# Editing a nanobody against a Telluria PEP-CTERM protein

The target was a PEP-CTERM protein-sorting domain-containing protein from the Telluria group, possibly just one domain of it. The site was a surface of beta strands and adjoining loops. All structures and outcomes here were computed, and none was measured.

Target sequence: MQATLIRTAFAAALLCSGAAQAGTIDTHAFTLDSAGDGPAADIALIGDDANRATFSLDGLMRHMHSSVDSAGVPSASTDSPAQAGYGIGVKSGYRITGLTISGTFSGSLAPADGGAAGNDIGLSFVAWPPGQVPLWSNYAHAVDLDGDHAFSVTLGTQALRGEFLLGVLGSATASADSALFHDDATDTDSWLGSAAQVRVGNLVLTVDVAPVPEPQAWLMLLGGMGALGAWRRRVSAARNASQQ

Starting nanobody: QVQLQESGGGLVQAGGSLRLSCAASGNIFNILIMGWYRQAPGKERELVASIIGRAFTIYADSVKGRFTISRDNAKNTVYLQMNSLKPEDTAVYYCAAIPYRAGRLNPYDASSYDYWGQGTQVTVSS

Predicted complex (target, then binder):
Amino acid sequence: MQATLIRTAFAAALLCSGAAQAGTIDTHAFTLDSAGDGPAADIALIGDDANRATFSLDGLMRHMHSSVDSAGVPSASTDSPAQAGYGIGVKSGYRITGLTISGTFSGSLAPADGGAAGNDIGLSFVAWPPGQVPLWSNYAHAVDLDGDHAFSVTLGTQALRGEFLLGVLGSATASADSALFHDDATDTDSWLGSAAQVRVGNLVLTVDVAPVPEPQAWLMLLGGMGALGAWRRRVSAARNASQQ
Amino acid sequence: QVQLQESGGGLVQAGGSLRLSCAASGNIFNILIMGWYRQAPGKERELVASIIGRAFTIYADSVKGRFTISRDNAKNTVYLQMNSLKPEDTAVYYCAAIPYRAGRLNPYDASSYDYWGQGTQVTVSS
């Protein structure tokens, strides 16, 4: 009953919030819906194979980009937070065996001589079956990146069935401190700018899936029916032989 | 590494409202969950509300329908709107945070929270 009520309310809420904000993505093993987080939750299915589905996290990639240049001022900074939530409904007969987010953080640092430049980028994700604990989480993080840093982090969960929420939270920060320059010829001061940038690319959610194994009790029931049938055949055969 | 500063406490008559704020500073990438705990005199510290991101909320049964938690991730600030206040809500209210962490979390367990504010007194008179 509770799962049915949650599923009905979830579906009704998605329909009421409109198809333009989210579509249900239907894979062979599960459905995925946005939880109303707007453009940061934009997501595209890129593969749906027997053992896995893959998604490009397009909204998060677009929003997790920070760039600053401090020329003409003592310092500059910016922060680009982003968040996306997804409702996942696992179809009967399947389970999710792994959730992985992978991508590449890319950054550059160009401090002026006597100045400073920095960046900070991080992403965490959390799986949460509604109304239950514990939550499972994992994260990737890079600080003062000048180049590329590939990451792949897996959420360490037991096999998931039914409905749950997946939350992905991120932020990209860049900062720059200028250097003070004095020009002796004009007797003037100016701020020589520093620059910093950071972003994430190739951001992919990978969902591993498998069929649900048959319960041990069901296998024992089949074995018991088979053994009972064999016993019945033996009893019948023995009775028939004794009539001779 | 993360510092939490509460504001908005005070004295209010029963049936009134208060809004608590908690601003986080320091390494802002290090915060996964923010929340509010309270401790009344002679009692254990208890969860009031927690929020993961902007949308995933948890409330104690005693405050459901009266209190609302929200979070402004751009400012790393969490808010607790407290309506229909009762004398039983009198307590020191603490802001708390769980950093980025791999593994299993229990937001109902105070030991899961690494960062705590100084607390702000809320007093509800009859």

Numbering is sequential along each chain and follows no antibody scheme. Every edit was made on the binder, and each step was compared with the reference, meaning the best design up to that point.

## 1. Tyr100Arg

The Tyr100Arg variant was predicted to bind far more strongly than the starting design. In CDR3, the tyrosine had rested against target Ser124 and Tyr139. Arginine kept the Tyr139 contact and hydrogen-bonded to Ser124. Its long chain can lie along an aromatic ring while its tip donates hydrogen bonds, which plausibly suited this partly polar patch. The edit was carried forward.

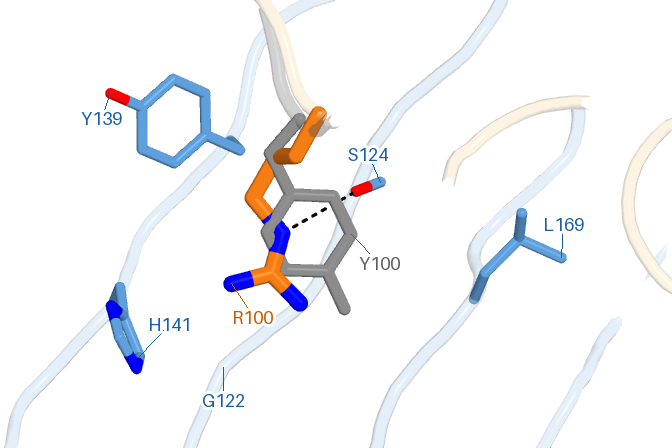
Tyr100Arg, with the old side chain gray, the new one orange, and target residues including Ser124, Tyr139 and His141 blue. Dashes in these pictures mark polar contacts in a single prediction; the text goes by what most predictions agree on, which may be fewer bonds.

## 2. Ala55Phe

The takeaway for Ala55Phe was that predicted binding improved. This CDR2 alanine had only grazed target Gln83, whereas phenylalanine lay across target Asp37, Gln83, Ala84 and Gly85. Alanine and glycine leave a strand's surface open, so the ring probably filled space that a methyl group could not reach. This variant became the reference.

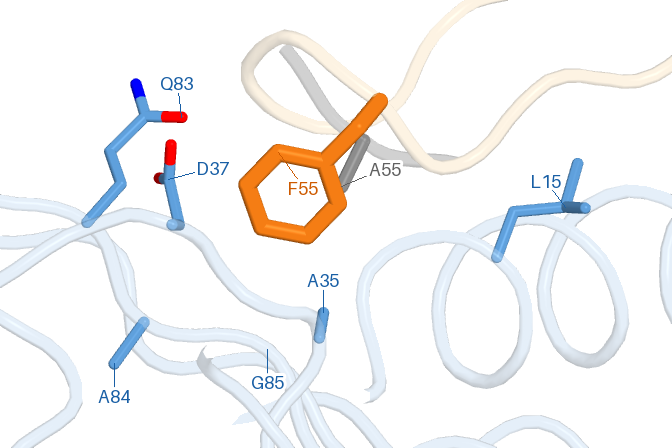
Ala55Phe beside target Asp37, Gln83, Ala84 and Gly85.

## 3. Ile52Leu, Phe56Glu, Ile58Asp, Leu105Ile

Together, Ile52Leu, Phe56Glu, Ile58Asp and Leu105Ile gave what was predicted to be a better binder. In CDR2, Leu52 kept target Trp128 and exchanged target Leu135 for Val126 and Leu169. Glu56 lay against target Trp128 and Leu165, while Asp58 hardly reached Trp128. In CDR3, Ile105 preserved the backbone hydrogen bond to target Leu135.

Binder Phe55 also gained target Leu165 and Gly167, which Phe56 had contacted, so removing one ring may have made room for the other. No edit could be credited alone, and all four entered the reference.

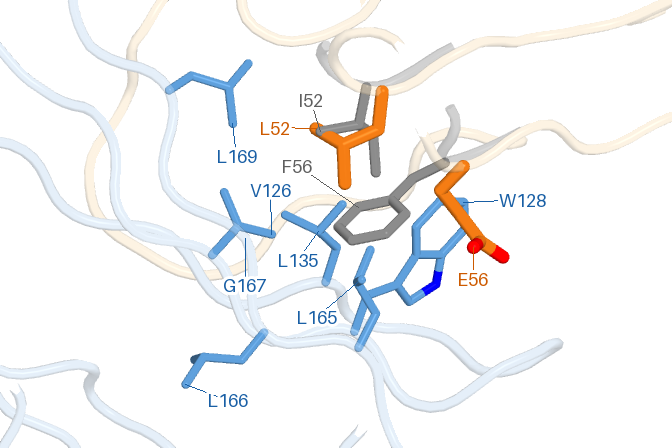
Phe56Glu and Ile52Leu near target Val126, Trp128, Leu165 and Leu169.

## 4. Leu32Ile

The computed verdict on Leu32Ile was neutral for binding. The CDR1 leucine had sat against target Val126 and Leu169, while isoleucine only brushed target Ser124, Ser137 and Leu169. The looser fit had no evident cost, suggesting some tolerance for the shape of a hydrophobic side chain here. The reference kept Leu32.

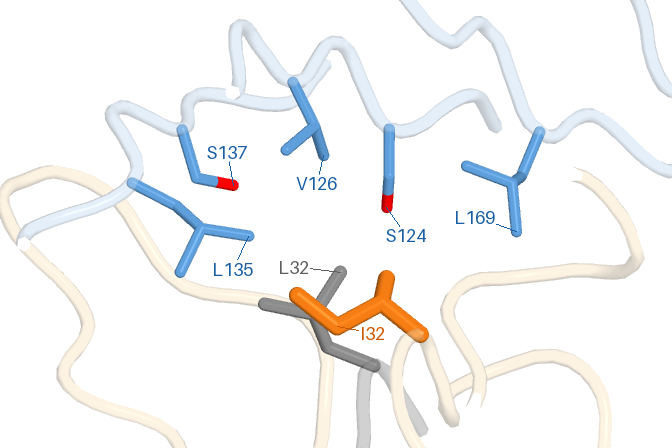
Leu32Ile with target Ser124, Val126, Ser137 and Leu169.

## 5. Glu56Phe, Arg100Tyr, Ile105Leu, Ser112Ala

With Glu56Phe, Arg100Tyr, Ile105Leu and Ser112Ala, predicted binding went sharply down against the reference. The first three restored starting residues and kept similar contacts, while binder position 112 stayed off the interface. However, the pose shifted, and binder Phe55 lost target Leu165 and Gly167. Step 1 made the loss of arginine a likely contributor, though it was not isolated here. The set was dropped.

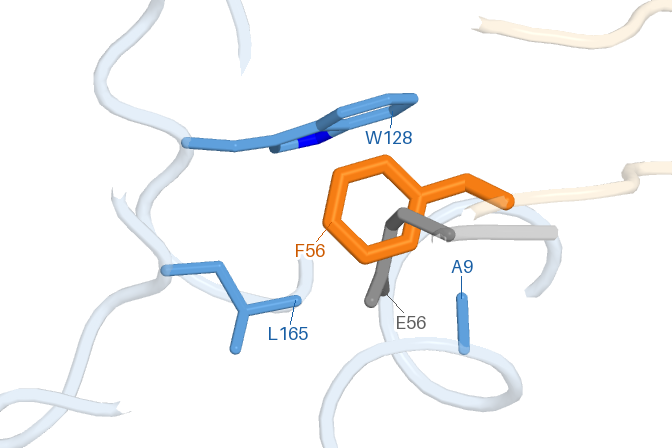
Glu56Phe next to target Trp128 and Leu165.

## 6. Ile33Leu, Leu52Arg, Phe55Ile, Ala102Leu

The variant with Ile33Leu, Leu52Arg, Phe55Ile and Ala102Leu was predicted to engage the target far less strongly than the reference did. It could not be placed reliably, so its contacts were unknown. Putting a charge where binder Leu52 had met target Val126, Trp128 and Leu169 could have been costly, as could removing the binder's Phe55 ring. None of the edits was kept.

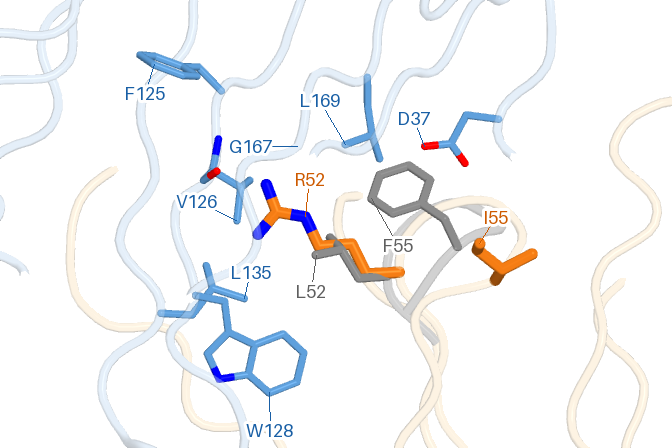
Phe55Ile and Leu52Arg, overlaid on the earlier design's pose, with target Val126, Trp128, Gly167 and Leu169.

## 7. Phe29Tyr, Gly53Asp, Arg101Ile, Gly103Thr

Modelled binding with Phe29Tyr, Gly53Asp, Arg101Ile and Gly103Thr was far weaker than that of the reference. Binder Arg101 and Gly103 had made backbone hydrogen bonds to target Ser137, but their replacements leaned on target Tyr139 in a shifted pose. Binder Tyr29 stayed near target Asp79 and Ser171. Binder Asp53 pressed against target Gln83 and Leu169, and its neighbour Arg54 lost its backbone bond to Gln83.

Glycine permits close approaches and unusual backbone angles, so replacing it may have distorted either loop. The reference stood.

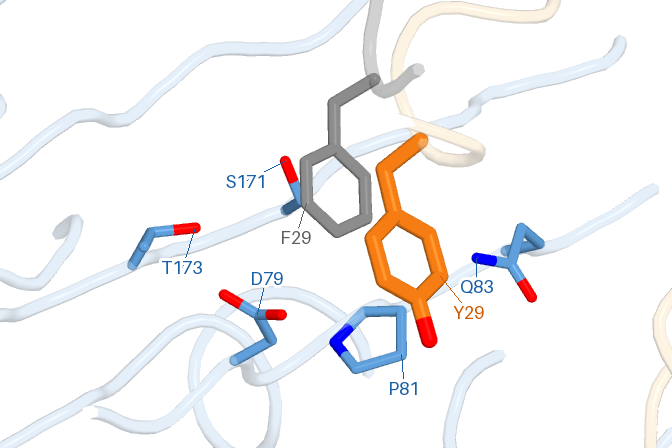
Phe29Tyr among target Asp79, Pro81, Ser171 and Thr173.

## 8. Leu32Tyr, Arg100Tyr, Arg104Asp, Ile105Gly

For Leu32Tyr, Arg100Tyr, Arg104Asp and Ile105Gly, the upshot was that predicted binding deteriorated greatly. No dependable pose emerged. In the reference, binder Arg104 had lain against target Pro134 and Trp136, and binder Ile105 against target Leu135. Shortening both could have weakened the hold on that stretch, but the tyrosines at binder positions 32 and 100 were also suspects. The variant was discarded.

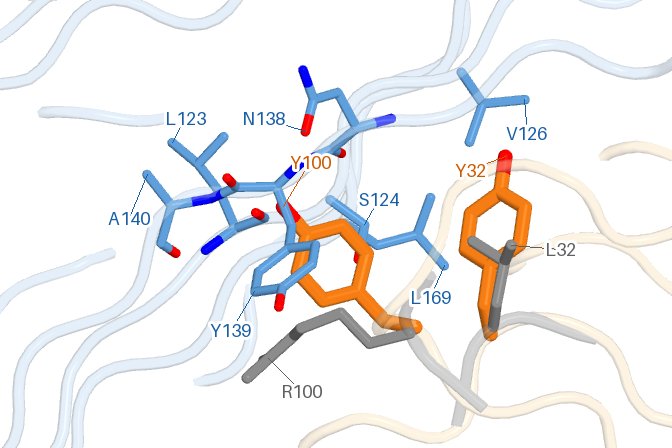
Arg100Tyr and Leu32Tyr, superimposed on the earlier design's pose, with target Ser124, Val126, Tyr139 and Leu169.

## 9. Phe29Tyr, Gly53Lys, Arg54Val, Arg100Val

Phe29Tyr, Gly53Lys, Arg54Val and Arg100Val yielded a much worse binder in the prediction. The pose moved, and binder Tyr29 had no lasting contact where phenylalanine had met target Asp79, Ser171 and Thr173. Binder Lys53 reached target Leu169, but Val54 lacked the backbone bond to target Gln83. Binder Val100 touched target Ser124 and Tyr139 without offering a polar tip. The damage may have been spread over all three loops, and nothing was retained.

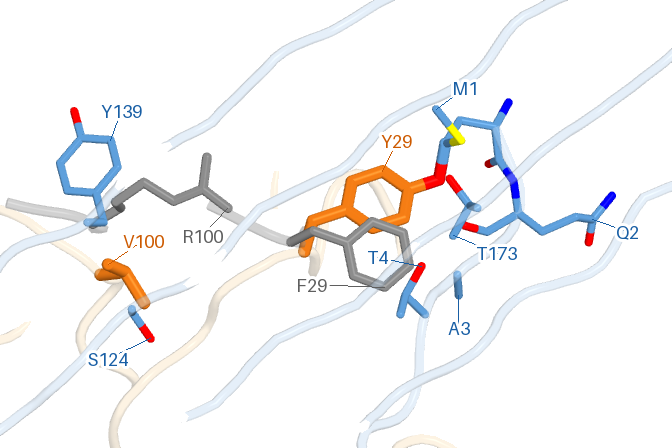
Phe29Tyr and Arg100Val with target residues including Ser124, Tyr139 and Thr173.

## 10. Phe55Arg, Glu56Phe, Pro99Gly, Ser112Glu

The combination of Phe55Arg, Glu56Phe, Pro99Gly and Ser112Glu was computed to destabilize binding. In an altered pose, binder Arg55 formed a salt bridge with target Asp37 but gave up the ring's broad footprint. Binder Phe56 touched only target Trp128, and binder positions 99 and 112 had no persistent contact before or after. An exposed ion pair may have been poor compensation for the lost packing. The reference was unchanged.

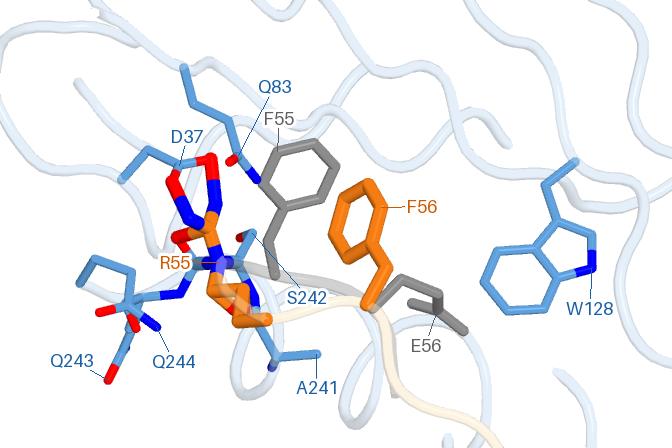
Phe55Arg and Glu56Phe with target residues including Asp37, Gln83 and Trp128.

## 11. Phe55Ser

Phe55Ser alone brought predicted binding down relative to the reference. The ring had covered target Gln83, Ala84, Gly85, Leu165, Gly167 and Leu169. Serine offered only a hydrogen bond to Gln83, and the pose shifted. This isolated edit supported the idea that covering the patch mattered, and it was not adopted.

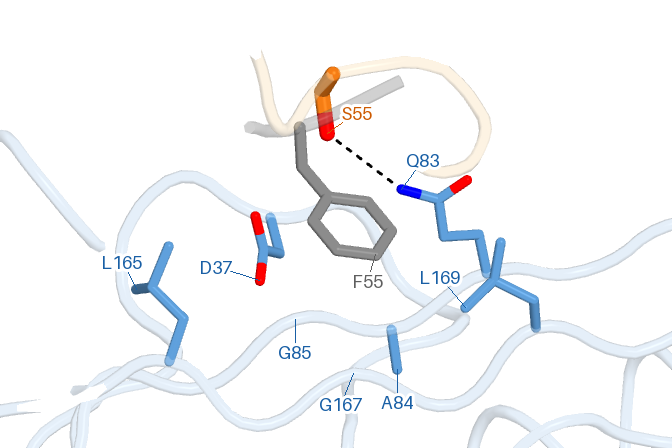
Phe55Ser facing target Gln83, Ala84, Gly85, Leu165, Gly167 and Leu169.

## 12. Phe55Glu

The Phe55Glu variant was expected to engage the target less strongly than the reference did. The binder repositioned, with glutamate leaving the ring's patch and just skimming target Gly36. A carboxylate is costly to bury, and nearby target Asp37 may also have repelled it. Phenylalanine stayed.

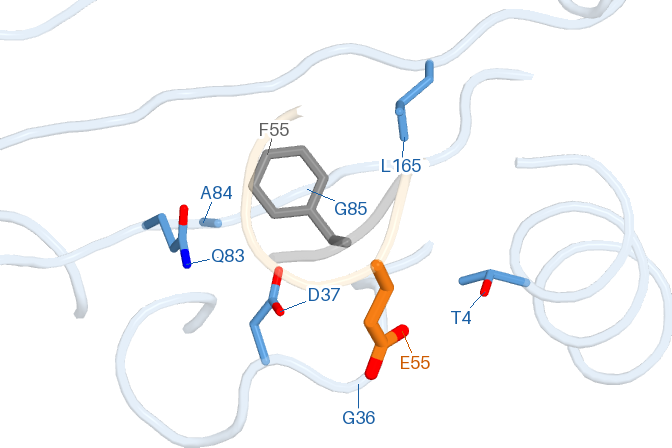
Phe55Glu near target Gly36, Asp37, Gln83 and Leu165.

## 13. Phe55Asn

Predicted binding of the Phe55Asn variant was weaker than that of the reference. Asparagine hydrogen-bonded to target Asp37 and Gln83, but the ring's packing disappeared and the pose changed. Surface hydrogen bonds compete with water, which may explain why they did not make up the difference. The edit was set aside.

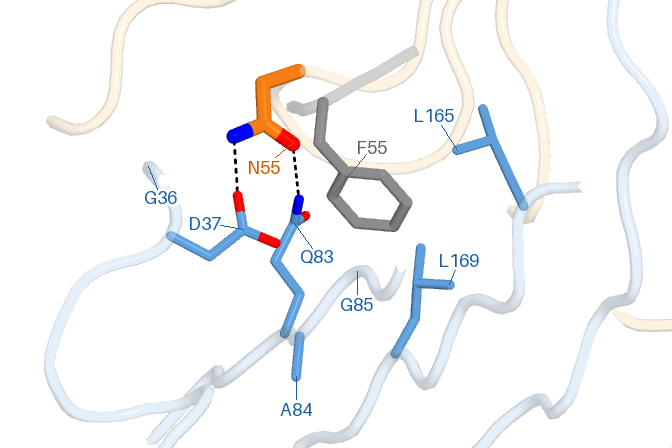
Phe55Asn alongside target Asp37, Gln83, Ala84 and Gly85.

## 14. Leu32Ser

The takeaway for Leu32Ser was that modelled binding deteriorated. Serine lost leucine's packing against target Val126 and Leu169, making only glancing contact with target Ser124 and Leu169. Isoleucine had also fitted loosely, yet without penalty, so nonpolar bulk seemed more important than the exact contacts. Leucine remained in the reference.

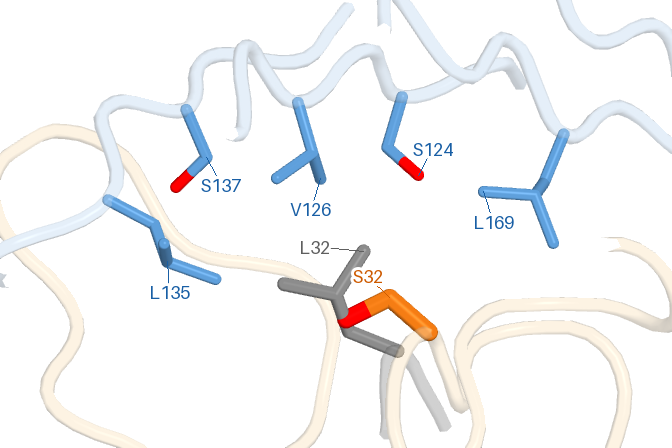
Leu32Ser opposite target Ser124, Val126 and Leu169.

## 15. Ile31Tyr

Ile31Tyr was predicted to make a worse binder. Both residues at this CDR1 position only grazed target Leu169, so their own contacts did not explain the result. The effect may have been indirect: the pose shifted, binder Phe29 lost target Asp79 and Ser171, and binder Leu32 lost target Leu169. The edit was not kept.

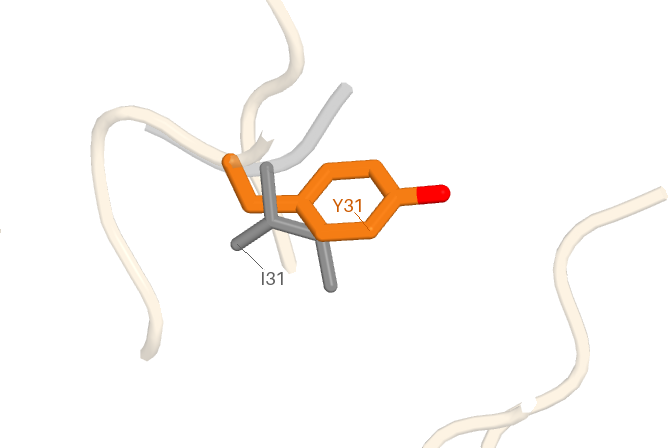
Ile31Tyr, with no target residue close enough to be drawn.

## 16. Glu56Ile, Arg100Phe, Ala102Arg, Ile105Gly

The computed verdict on Glu56Ile, Arg100Phe, Ala102Arg and Ile105Gly was strongly destabilizing for binding. Binder Ile56 kept the same partners, while Phe100 left target Tyr139 for Ser124, Phe125, Ser137 and Leu169. Binder Arg102 hydrogen-bonded to target Asn138 and the Tyr139 backbone. Binder Gly105 kept its backbone bond to target Leu135 but lost the packing there.

The pose also moved, loosening binder Phe29. The new contacts apparently did not offset the losses, and the set was dropped.

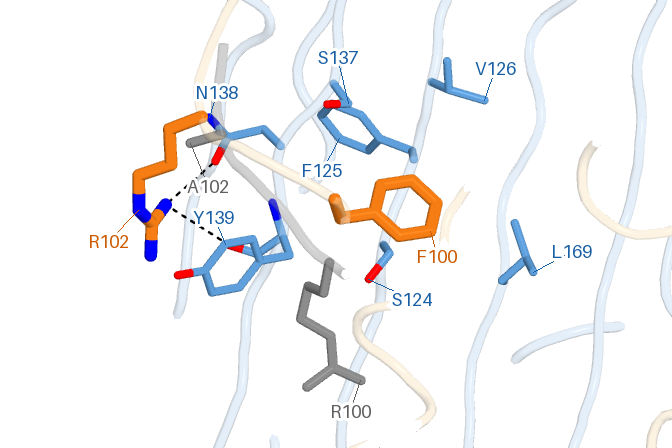
Arg100Phe and Ala102Arg with target Ser124, Ser137, Asn138 and Tyr139.

## The final design and what this target wants

The best design came from step 3 and was predicted to bind far better than the start, with a confidently modelled interface. It carried Ile52Leu, Ala55Phe, Phe56Glu, Ile58Asp, Tyr100Arg and Leu105Ile.

Final sequence: QVQLQESGGGLVQAGGSLRLSCAASGNIFNILIMGWYRQAPGKERELVASILGRFETDYADSVKGRFTISRDNAKNTVYLQMNSLKPEDTAVYYCAAIPRRAGRINPYDASSYDYWGQGTQVTVSS

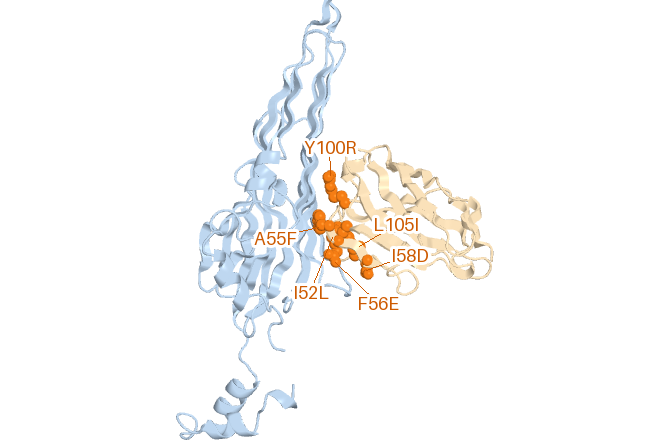
The whole final complex, with the target pale blue, the binder pale orange, and side chains that differ from the start as orange spheres.

The predictions most clearly favored arginine over tyrosine at binder position 100, beside target Tyr139, and phenylalanine at position 55, over the patch around target Gly85 and Gly167. The arginine's hydrogen bond to target Ser124 was absent from the final model, so that bond may not be the whole explanation. At binder position 32, either leucine or isoleucine served.

With evidence only from grouped edits, the predictions also favored binder Leu52 against target Val126, Trp128 and Leu169, with binder Glu56 alongside and Phe29 near target Ser171. They favored keeping the binder's glycines at 53 and 103, along with its backbone bonds from position 54 to target Gln83, from 101 and 103 to target Ser137, and from 105 to target Leu135.

The predictions argued against small, polar or charged residues at binder position 55, serine at 32 and tyrosine at 31. More generally, they disfavored trading broad packing for a surface hydrogen bond or salt bridge.